Client: The target is the bacterial universal stress protein Usp: MKILLPVNHSEISSRIIEGLAERIHWLPPGTVTLLHVVDMDRLAYRMIPDFQLEMVSAQAAEAGSVLLEKQAALLREAGFTVELRMETGAPREVIPRIANDENFALLVLGRRSSGEVRDVLFGSVTNHALHRVRCPVLLF

The starting binder is: HPQVLRTLPFPPSMSEKELEKILKKNLKMSDRDIKALARMLSHMAKSLGDPMVLVIDLTPEDIAND

Predicted complex (target, then binder):
């Protein structure tokens, strides 16, 4: 079973990983692919000069790599088989494309942490994924 | 084509066996994968305390069998 698990720097993303890793004493089947998307549109929106944009993009990619390695270590310690993946682009376009084109069996997305700000948790990525992805989507 | 989605909320109190039955009915996965997924979801629901939601894209055949 191939599971696609997009991660970012948000608390919801961390909660999903910690919940999966917490007190697990069994080996799940298949592979979890941790996916981080460096959002180049958000970087360009900050109106950064071209020279600084390259530096900021490299820093964002490095931070994404550190994030992926940290989250992977937690899941591997819990007994998951984990593959790491980093992409550049718009998350709302990249995530559904990868899920569909690469035949993932399950997509895992965050929903909310406390229940009041539902629309924030269903932001453009989650809402876009629910309308485009053909595999089951698990919302936490 | 237009999607028809089934939304399956899972309360934290749902047992692993209940999850397994629901997942077997709604997902096209092996029995091994269904069992492992049910165990994972049961553990996470107890750890997080929040309900989870599974969203499934129904095929025309799935709709006809409902």
């Amino acid at each position: 079973m191939k599971i696609l698990l997009p991660v970012n720097h948000s608390e919801i993303s961390s909660r999903i990983i910690e919940g999966l890793a917490e007190r697990i004493h069994w080996l799940p089947p298949g592979t979890v692919t941790l996916l981080h998307v460096v959002d180049m549109d958000r970087l360009a929106y900050r109106m950064i000069p071209d020279f600084q944009l390259e530096m900021v993009s490299a820093q964002a990619a490095e931070a994404g790599s550190v994030l992926l390695e940290k989250q992977a270590a937690l899941l591997r310690e819990a007994g998951f088989t984990v593959e790491l993946r980093m992409e550049t682009g718009a998350p709302r376009e990249v995530i559904p494309r990868i899920a569909n084109d690469e035949n993932f069996a399950l997509l895992v997305l965050g929903r909310r942490s406390s229940g009041e700000v539902r629309d924030v948790l269903f932001g453009s990525v989650t809402n876009h994924a629910l309308h485009r992805v053909r595999c089951p989507v698990l919302l936490f | 084509h237009p999607q028809v989605l089934r939304t399956l909320p899972f309360p934290p109190s749902m047992s692993e066996k209940e999850l397994e039955k629901i997942l077997k009915k709604n997902l096209k996965m092996s029995d091994r994968d269904i069992k492992a997924l049910a165990r994972m979801l049961s553990h996470m629901a107890k750890s997080l305390g929040d309900p989870m939601v599974l969203v499934i894209d129904l095929t025309p055949e799935d709709i006809a069998n409902d």

Consultant: Every structure described here, and every gain, loss or lack of change in binding, is a computed estimate rather than a measurement.

Client: What do p.Asp33Ala and p.Val55Lys do to the starting binder?

Consultant: Predicted affinity falls sharply. Originally, binder Asp33 touches target Met1, while Val55 rests against target Leu130 and pairs its backbone with target Val137. The variant cannot be placed reliably. A charge beside that leucine is probably costly, though either mutation could be responsible.

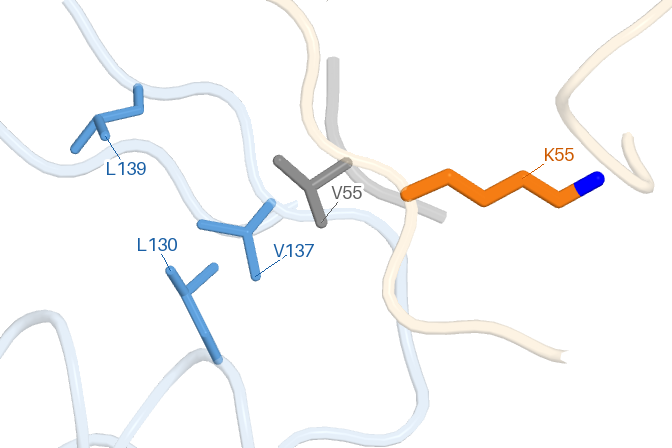
Binder p.Val55Lys with target Leu130, Val137 and Leu139, showing the old side chain in gray, the new in orange and target residues in blue. Throughout, dashed lines are the polar contacts of just the one model drawn; some don't hold up in repeat predictions, and the text doesn't count them.

Client: What about p.Met52Tyr alone?

Consultant: It ranks far lower than the start. Binder Met52 lies against target Phe140, and with tyrosine no dependable complex emerges. The site may suit a flexible, nonpolar chain better than a rigid ring bearing a hydroxyl.

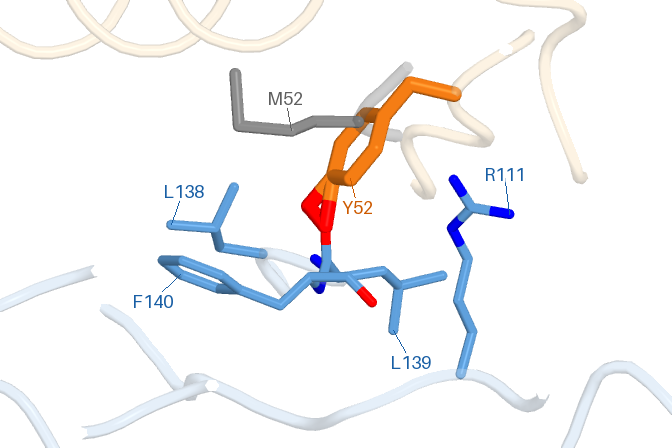
Binder p.Met52Tyr with target Arg111, Leu138, Leu139 and Phe140.

Client: And p.Arg39Glu with p.Asp57Glu?

Consultant: Predicted affinity is essentially unchanged, so the start is retained. Binder position 39 touches target Trp26 with either charge, suggesting that charge matters little there. Binder Glu57 only grazes target Val133 and Arg134, whereas aspartate sits against that arginine.

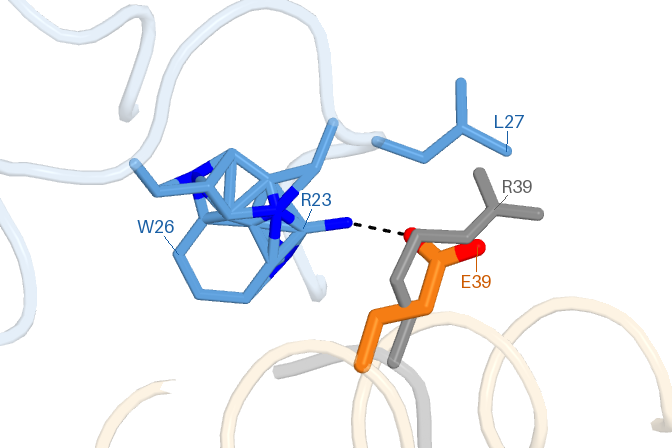
Binder p.Arg39Glu with target Arg23, Trp26 and Leu27.

Client: How do p.Arg39Tyr and p.Leu48Lys fare?

Consultant: They are predicted to impair binding. The original residues meet target Trp26 and target Gly19 and Phe140, respectively, but the variant's placement is uncertain. Lysine plausibly suits the nonpolar surface at Phe140 poorly, although its effect is not isolated.

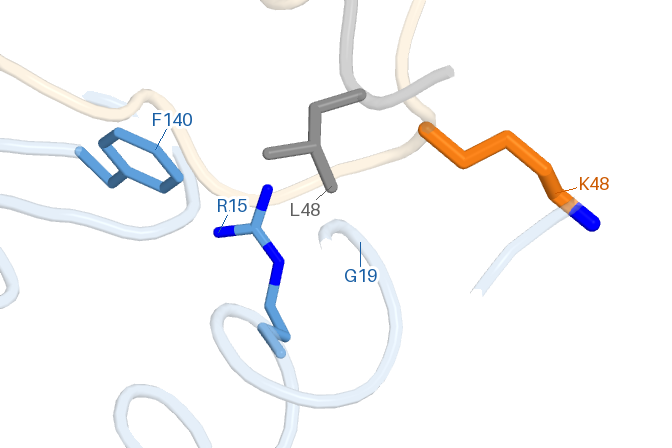
Binder p.Leu48Lys, overlaid on the earlier design's pose, with target Arg15, Gly19 and Phe140.

Client: What happens with p.Ala36Met and p.Val53Ser?

Consultant: The variant ranks about level with the start and is set aside. Binder Met36 keeps target Pro29 and also reaches Leu27. Binder Ser53 hydrogen-bonds to target Arg111 where valine packs, and preserves the backbone pairing with target Leu139. New contacts need not bring a net gain.

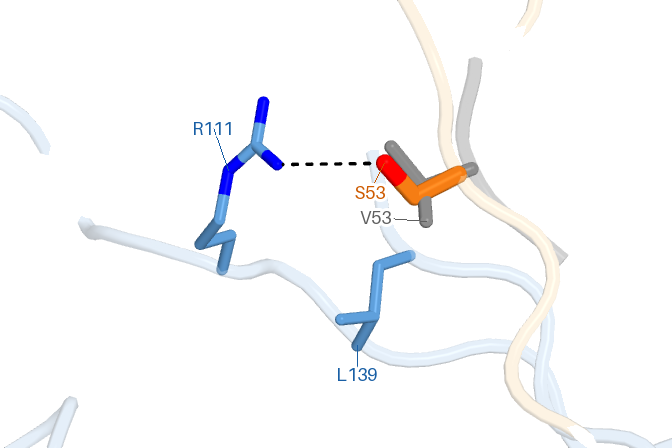
Binder p.Val53Ser with target Arg111 and Leu139.

Client: And p.Val55Glu with p.Asp57Glu?

Consultant: Predicted affinity decreases. The original contacts with target Leu130, Val137 and Arg134 cannot be followed, because the modelled arrangement is unreliable. Since binder Glu57 is tolerated in an earlier variant, the likelier cause is a charge replacing nonpolar Val55.

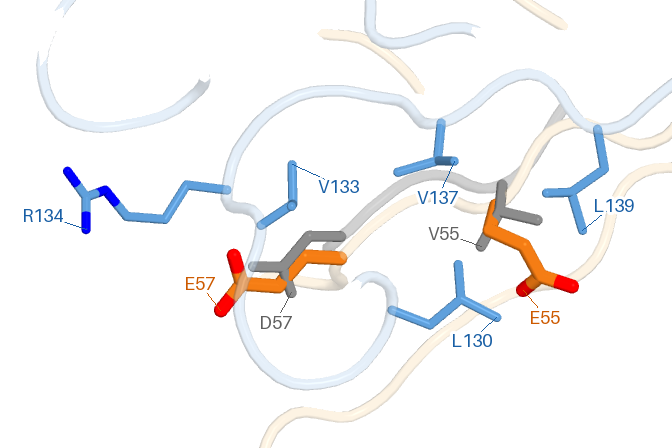
Binder p.Val55Glu and p.Asp57Glu with target Leu130, Arg134 and Val137.

Client: What does p.Asp57Pro do?

Consultant: Predicted affinity rises greatly, making this the best design so far. Binder Pro57 keeps the contact with target Arg134 and adds Cys135. Proline restricts the backbone and may hold this part of the strand in a shape that fits the target loop.

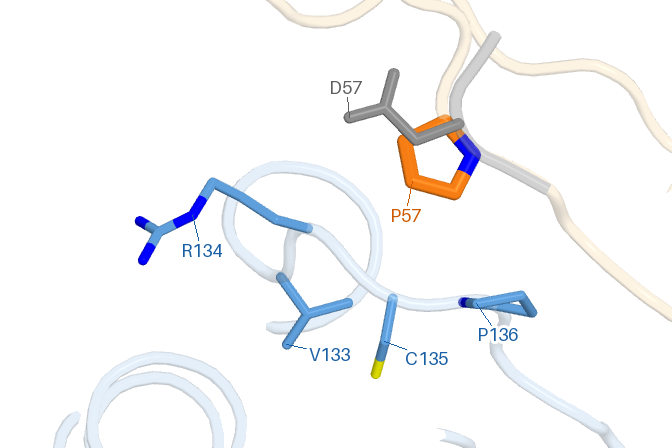
Binder p.Asp57Pro with target Val133, Arg134, Cys135 and Pro136.

Client: With Pro57 in place, what about p.Met40Leu and p.His43Arg?

Consultant: This variant ranks lower. Binder Met40 reaches target Leu20, Trp26 and Pro29, whereas leucine makes no lasting contact. Binder His43 hydrogen-bonds to the target backbone at Gly19 and Glu22, while arginine merely brushes nearby residues. Either loss could loosen the helix's fit.

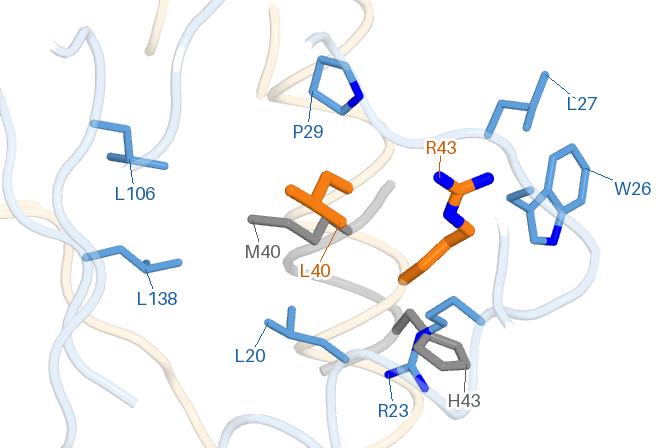
Binder p.His43Arg and p.Met40Leu with target Leu20, Arg23, Trp26 and Pro29.

Client: And p.Met40Tyr by itself?

Consultant: By the model, it is much less likely to bind. Tyrosine keeps target Leu20 but trades Trp26 and Pro29 for Leu27, and binder His43 loses its hydrogen bonds to the target backbone. Together with the leucine result, this suggests that the site favors methionine's slender, unbranched chain.

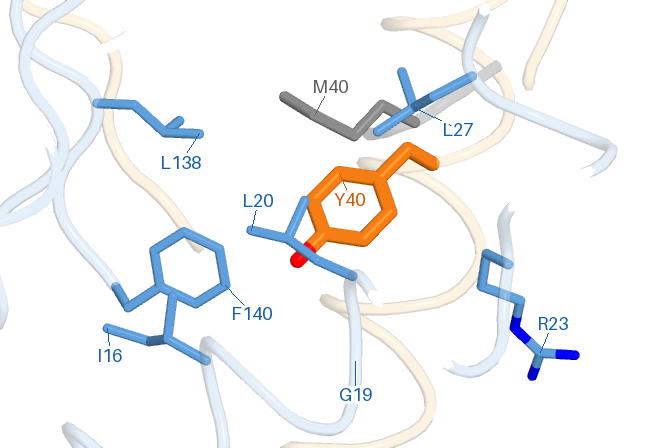
Binder p.Met40Tyr with target Gly19, Leu20 and Leu27.

Client: What follows from p.Leu5Ala and p.Met44Ile?

Consultant: Predicted affinity falls. Shortening binder Leu5 removes its contact with target Leu130. Binder Ile44 retains target Leu20 and Phe140 but misses Ile16 and Gly19, which methionine reaches. Both mutations reduce nonpolar packing, so both may contribute.

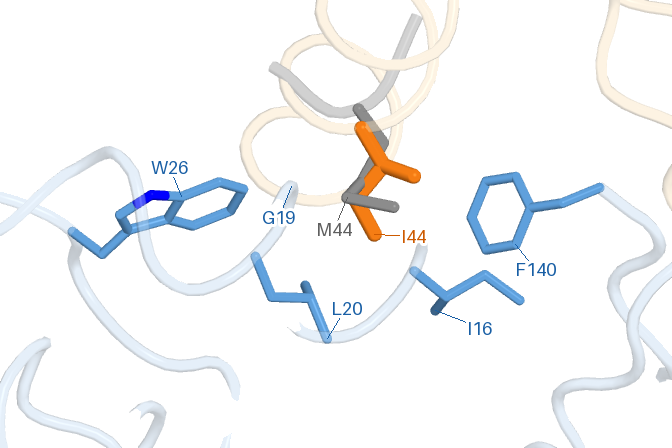
Binder p.Met44Ile with target Ile16, Gly19, Leu20 and Phe140.

Client: How about p.Gln3Arg with p.Val53Ile?

Consultant: The ranking hardly moves, and neither is kept. Binder Arg3 preserves glutamine's hydrogen bonds to the target backbone at His131 and Val133, bonds to Leu130 as well, and touches Arg132. Binder Ile53 gains target Arg111, but binder His43 loses its bond to the backbone of target Glu22, perhaps offsetting the gains.

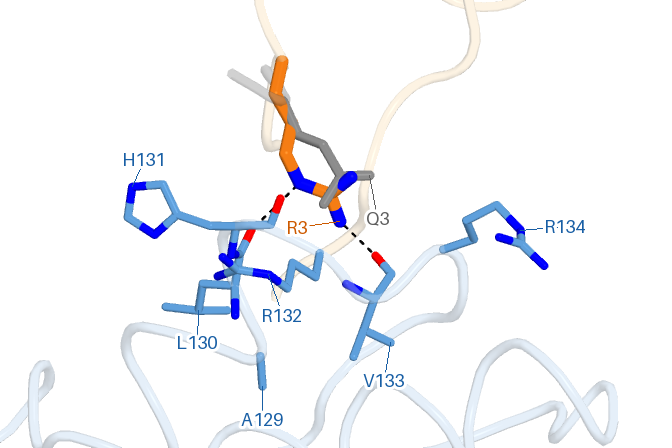
Binder p.Gln3Arg with target Leu130, His131, Arg132 and Val133.

Client: And p.Met44Leu with p.Ser47Phe?

Consultant: The pair is predicted to improve binding, and both join the best design so far. Binder Ser47 scarcely reaches the target, whereas phenylalanine lies across target Glu18, Gly19 and Glu22. Glycine's lack of a side chain probably leaves room for the ring. Binder Leu44 keeps target Ile16, Gly19 and Leu20 while giving up Phe140. The credit cannot be divided between them.

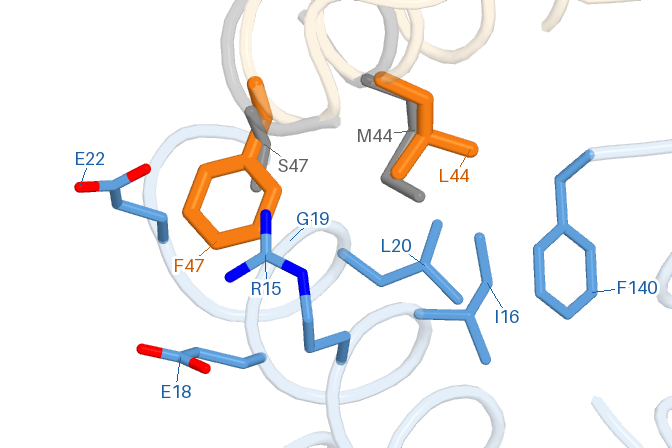
Binder p.Met44Leu and p.Ser47Phe with target Ile16, Glu18, Gly19, Leu20 and Glu22.

Client: What do p.Leu48Gln and p.Leu54Tyr do to that design?

Consultant: Predicted affinity decreases steeply. Binder position 48 loses target Phe140, and position 54 loses target Leu138. The binder shifts, and its Gln3 loses hydrogen bonds too. A polar amide and a bulky ring seem poor substitutes for leucines on this hydrophobic surface.

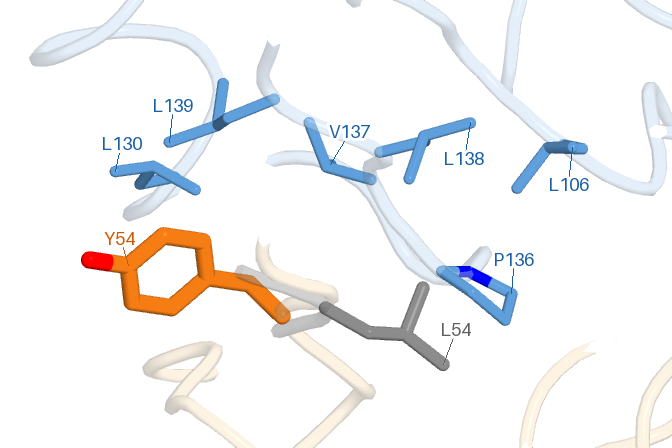
Binder p.Leu54Tyr with target Pro136, Val137, Leu138 and Leu139.

Client: And p.Leu44Val with p.Leu54Asn?

Consultant: That variant ranks far lower, with no trustworthy bound structure. Valine may be too short to cover target Ile16, Gly19 and Leu20, and it is less suited to a helix. Asparagine would put a polar group where leucine meets target Leu138.

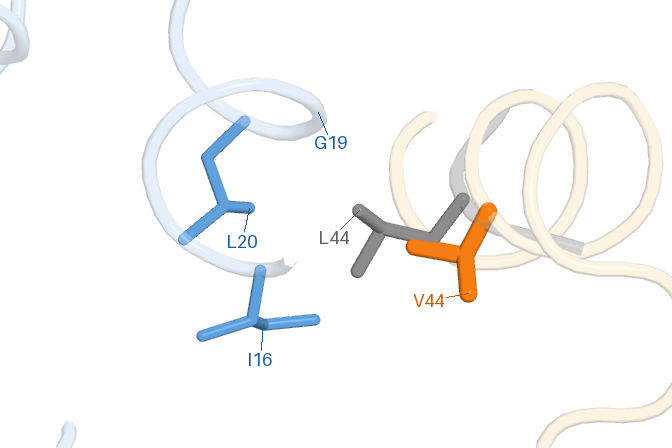
Binder p.Leu44Val, overlaid on the earlier design's pose, with target Ile16, Gly19 and Leu20.

Client: What about p.Gln3Arg with p.Thr7Ile?

Consultant: Predicted affinity stays about the same, and neither is carried forward. Binder Arg3 makes the same bonds to the target backbone as glutamine and adds a contact with target Arg132. Binder position 7 has no persistent contact either way, while binder Leu5 loses target Leu130.

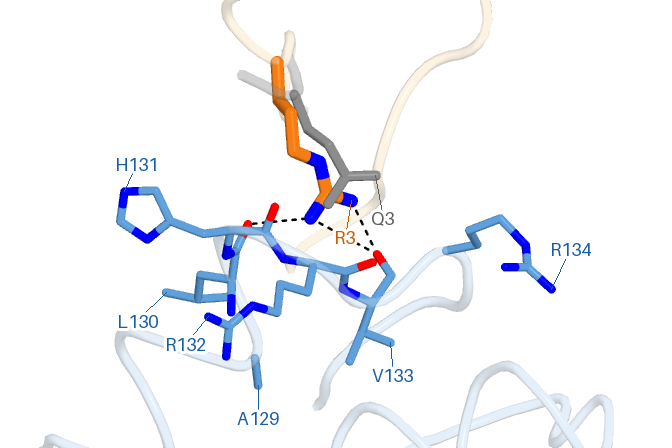
Binder p.Gln3Arg with target Leu130, His131, Arg132 and Val133.

Client: How do p.Arg39Ile and p.Val53Ile compare?

Consultant: Predicted affinity increases, and both are kept. Binder Ile39 meets target Trp26 as arginine does, perhaps offering the ring a better nonpolar partner. Binder Ile53 adds packing against target Arg111 and Leu139 while maintaining its backbone pairing. Its earlier neutral showing hints that Ile39 matters, but the backgrounds differ.

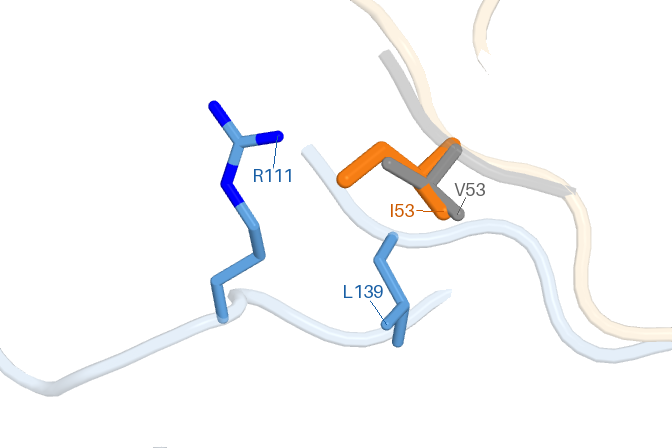
Binder p.Val53Ile with target Arg111 and Leu139.

Client: And p.Leu37Phe with p.Met52Gly?

Consultant: They are predicted to impair binding severely. Binder Phe37 engages target Met1 and Leu106, where leucine hardly makes contact. However, glycine removes the binder side chain covering target Leu138 and Phe140 and may destabilize the strand, which probably outweighs any gain.

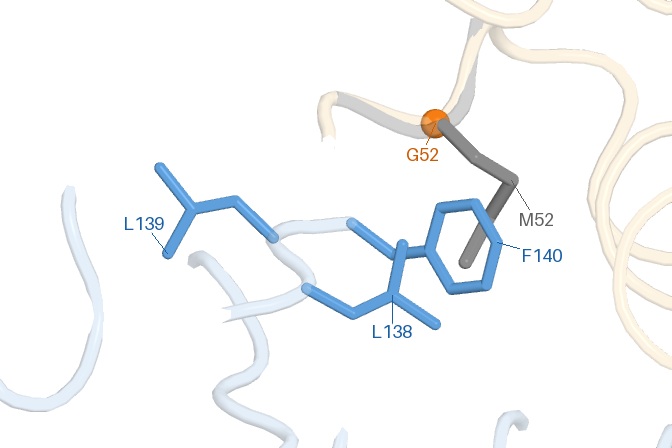
Binder p.Met52Gly with target Leu138, Leu139 and Phe140.

Client: What happens with p.Pro51Tyr and p.Val55Met?

Consultant: The variant ranks lower. Binder Tyr51 keeps the backbone hydrogen bond to target Arg111 and adds Val117, while binder Met55 preserves valine's contacts with target Leu130, Val137 and Leu139. The contacts do not explain the decline; losing proline's rigidity or valine's preference for strands might.

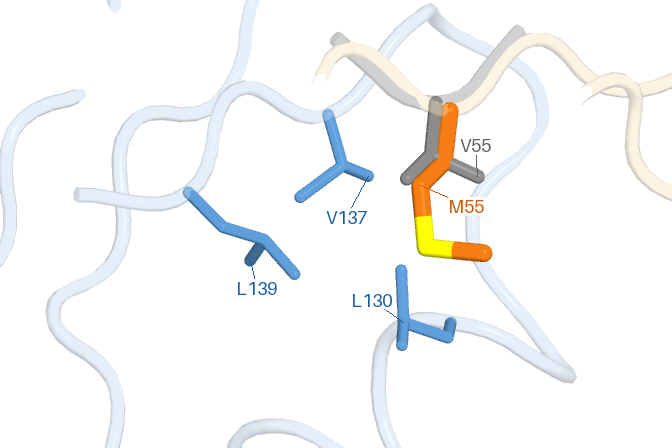
Binder p.Val55Met with target Leu130, Val137 and Leu139.

Client: And p.Met29Trp with p.Leu41Ile?

Consultant: Predicted affinity rises, and both enter the best design so far. Binder Met29 touches only target Met1, whereas tryptophan also covers Ala105 and Leu106. Binder position 41 meets target Leu138 with either residue. The broad ring on a nonpolar patch is a plausible cause, though it is not tested alone.

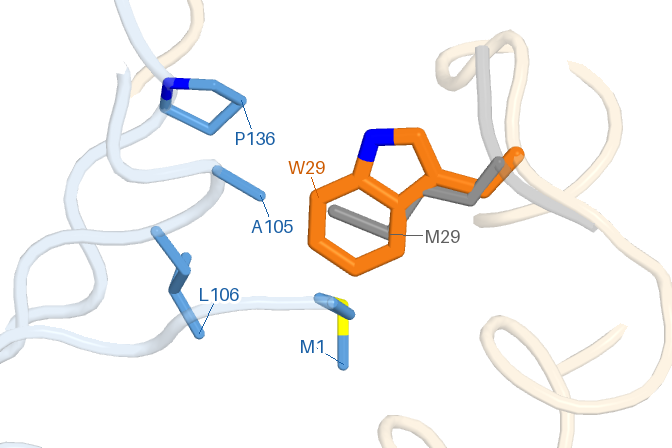
Binder p.Met29Trp with target Met1, Ala105, Leu106 and Pro136.

Client: Which design ranks highest overall?

Consultant: The one combining p.Met29Trp, p.Arg39Ile, p.Leu41Ile, p.Met44Leu, p.Ser47Phe, p.Val53Ile and p.Asp57Pro. It ranks far higher than the start, and its interface is predicted with confidence. Its sequence is: HPQVLRTLPFPPSMSEKELEKILKKNLKWSDRDIKALAIMISHLAKFLGDPMILVIPLTPEDIAND

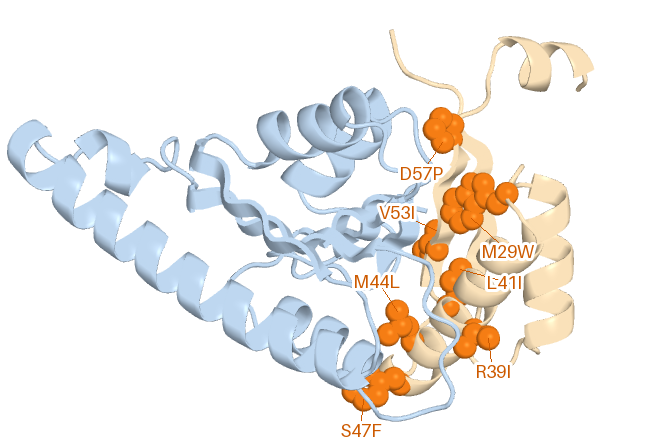
The whole final complex, with the target pale blue, the binder pale orange and side chains that differ from the start as orange spheres.

Client: What does this target want from a binder?

Consultant: The predictions favor a largely nonpolar strand and helix. In the binder's strand, positions 53 and 55 pair with the target backbone at Leu139 and Val137. Position 53 accepts several side chains, while 55 appears to prefer valine. Binder Met52 and Leu54 cover target Leu138 and Phe140, and binder Pro57, beside target Arg134 and Cys135, gives the clearest single gain.

Along the binder's helix, the predictions favor flexible Met40 and aliphatic Leu44 against target Leu20, hydrogen-bonding His43 and aromatic Phe47 near target Gly19 and Glu22, and nonpolar residues at 39, 41 and 48. In the binder's loops, they favor a broad ring at 29, while glutamine or arginine at 3 can bond to the target backbone. They argue against charge at binder position 55, polar residues at 48 or 54, tyrosine at 40 or 52, glycine at 52, and valine or isoleucine at 44, although only the warnings about tyrosine at 40 and 52 rest on single mutations.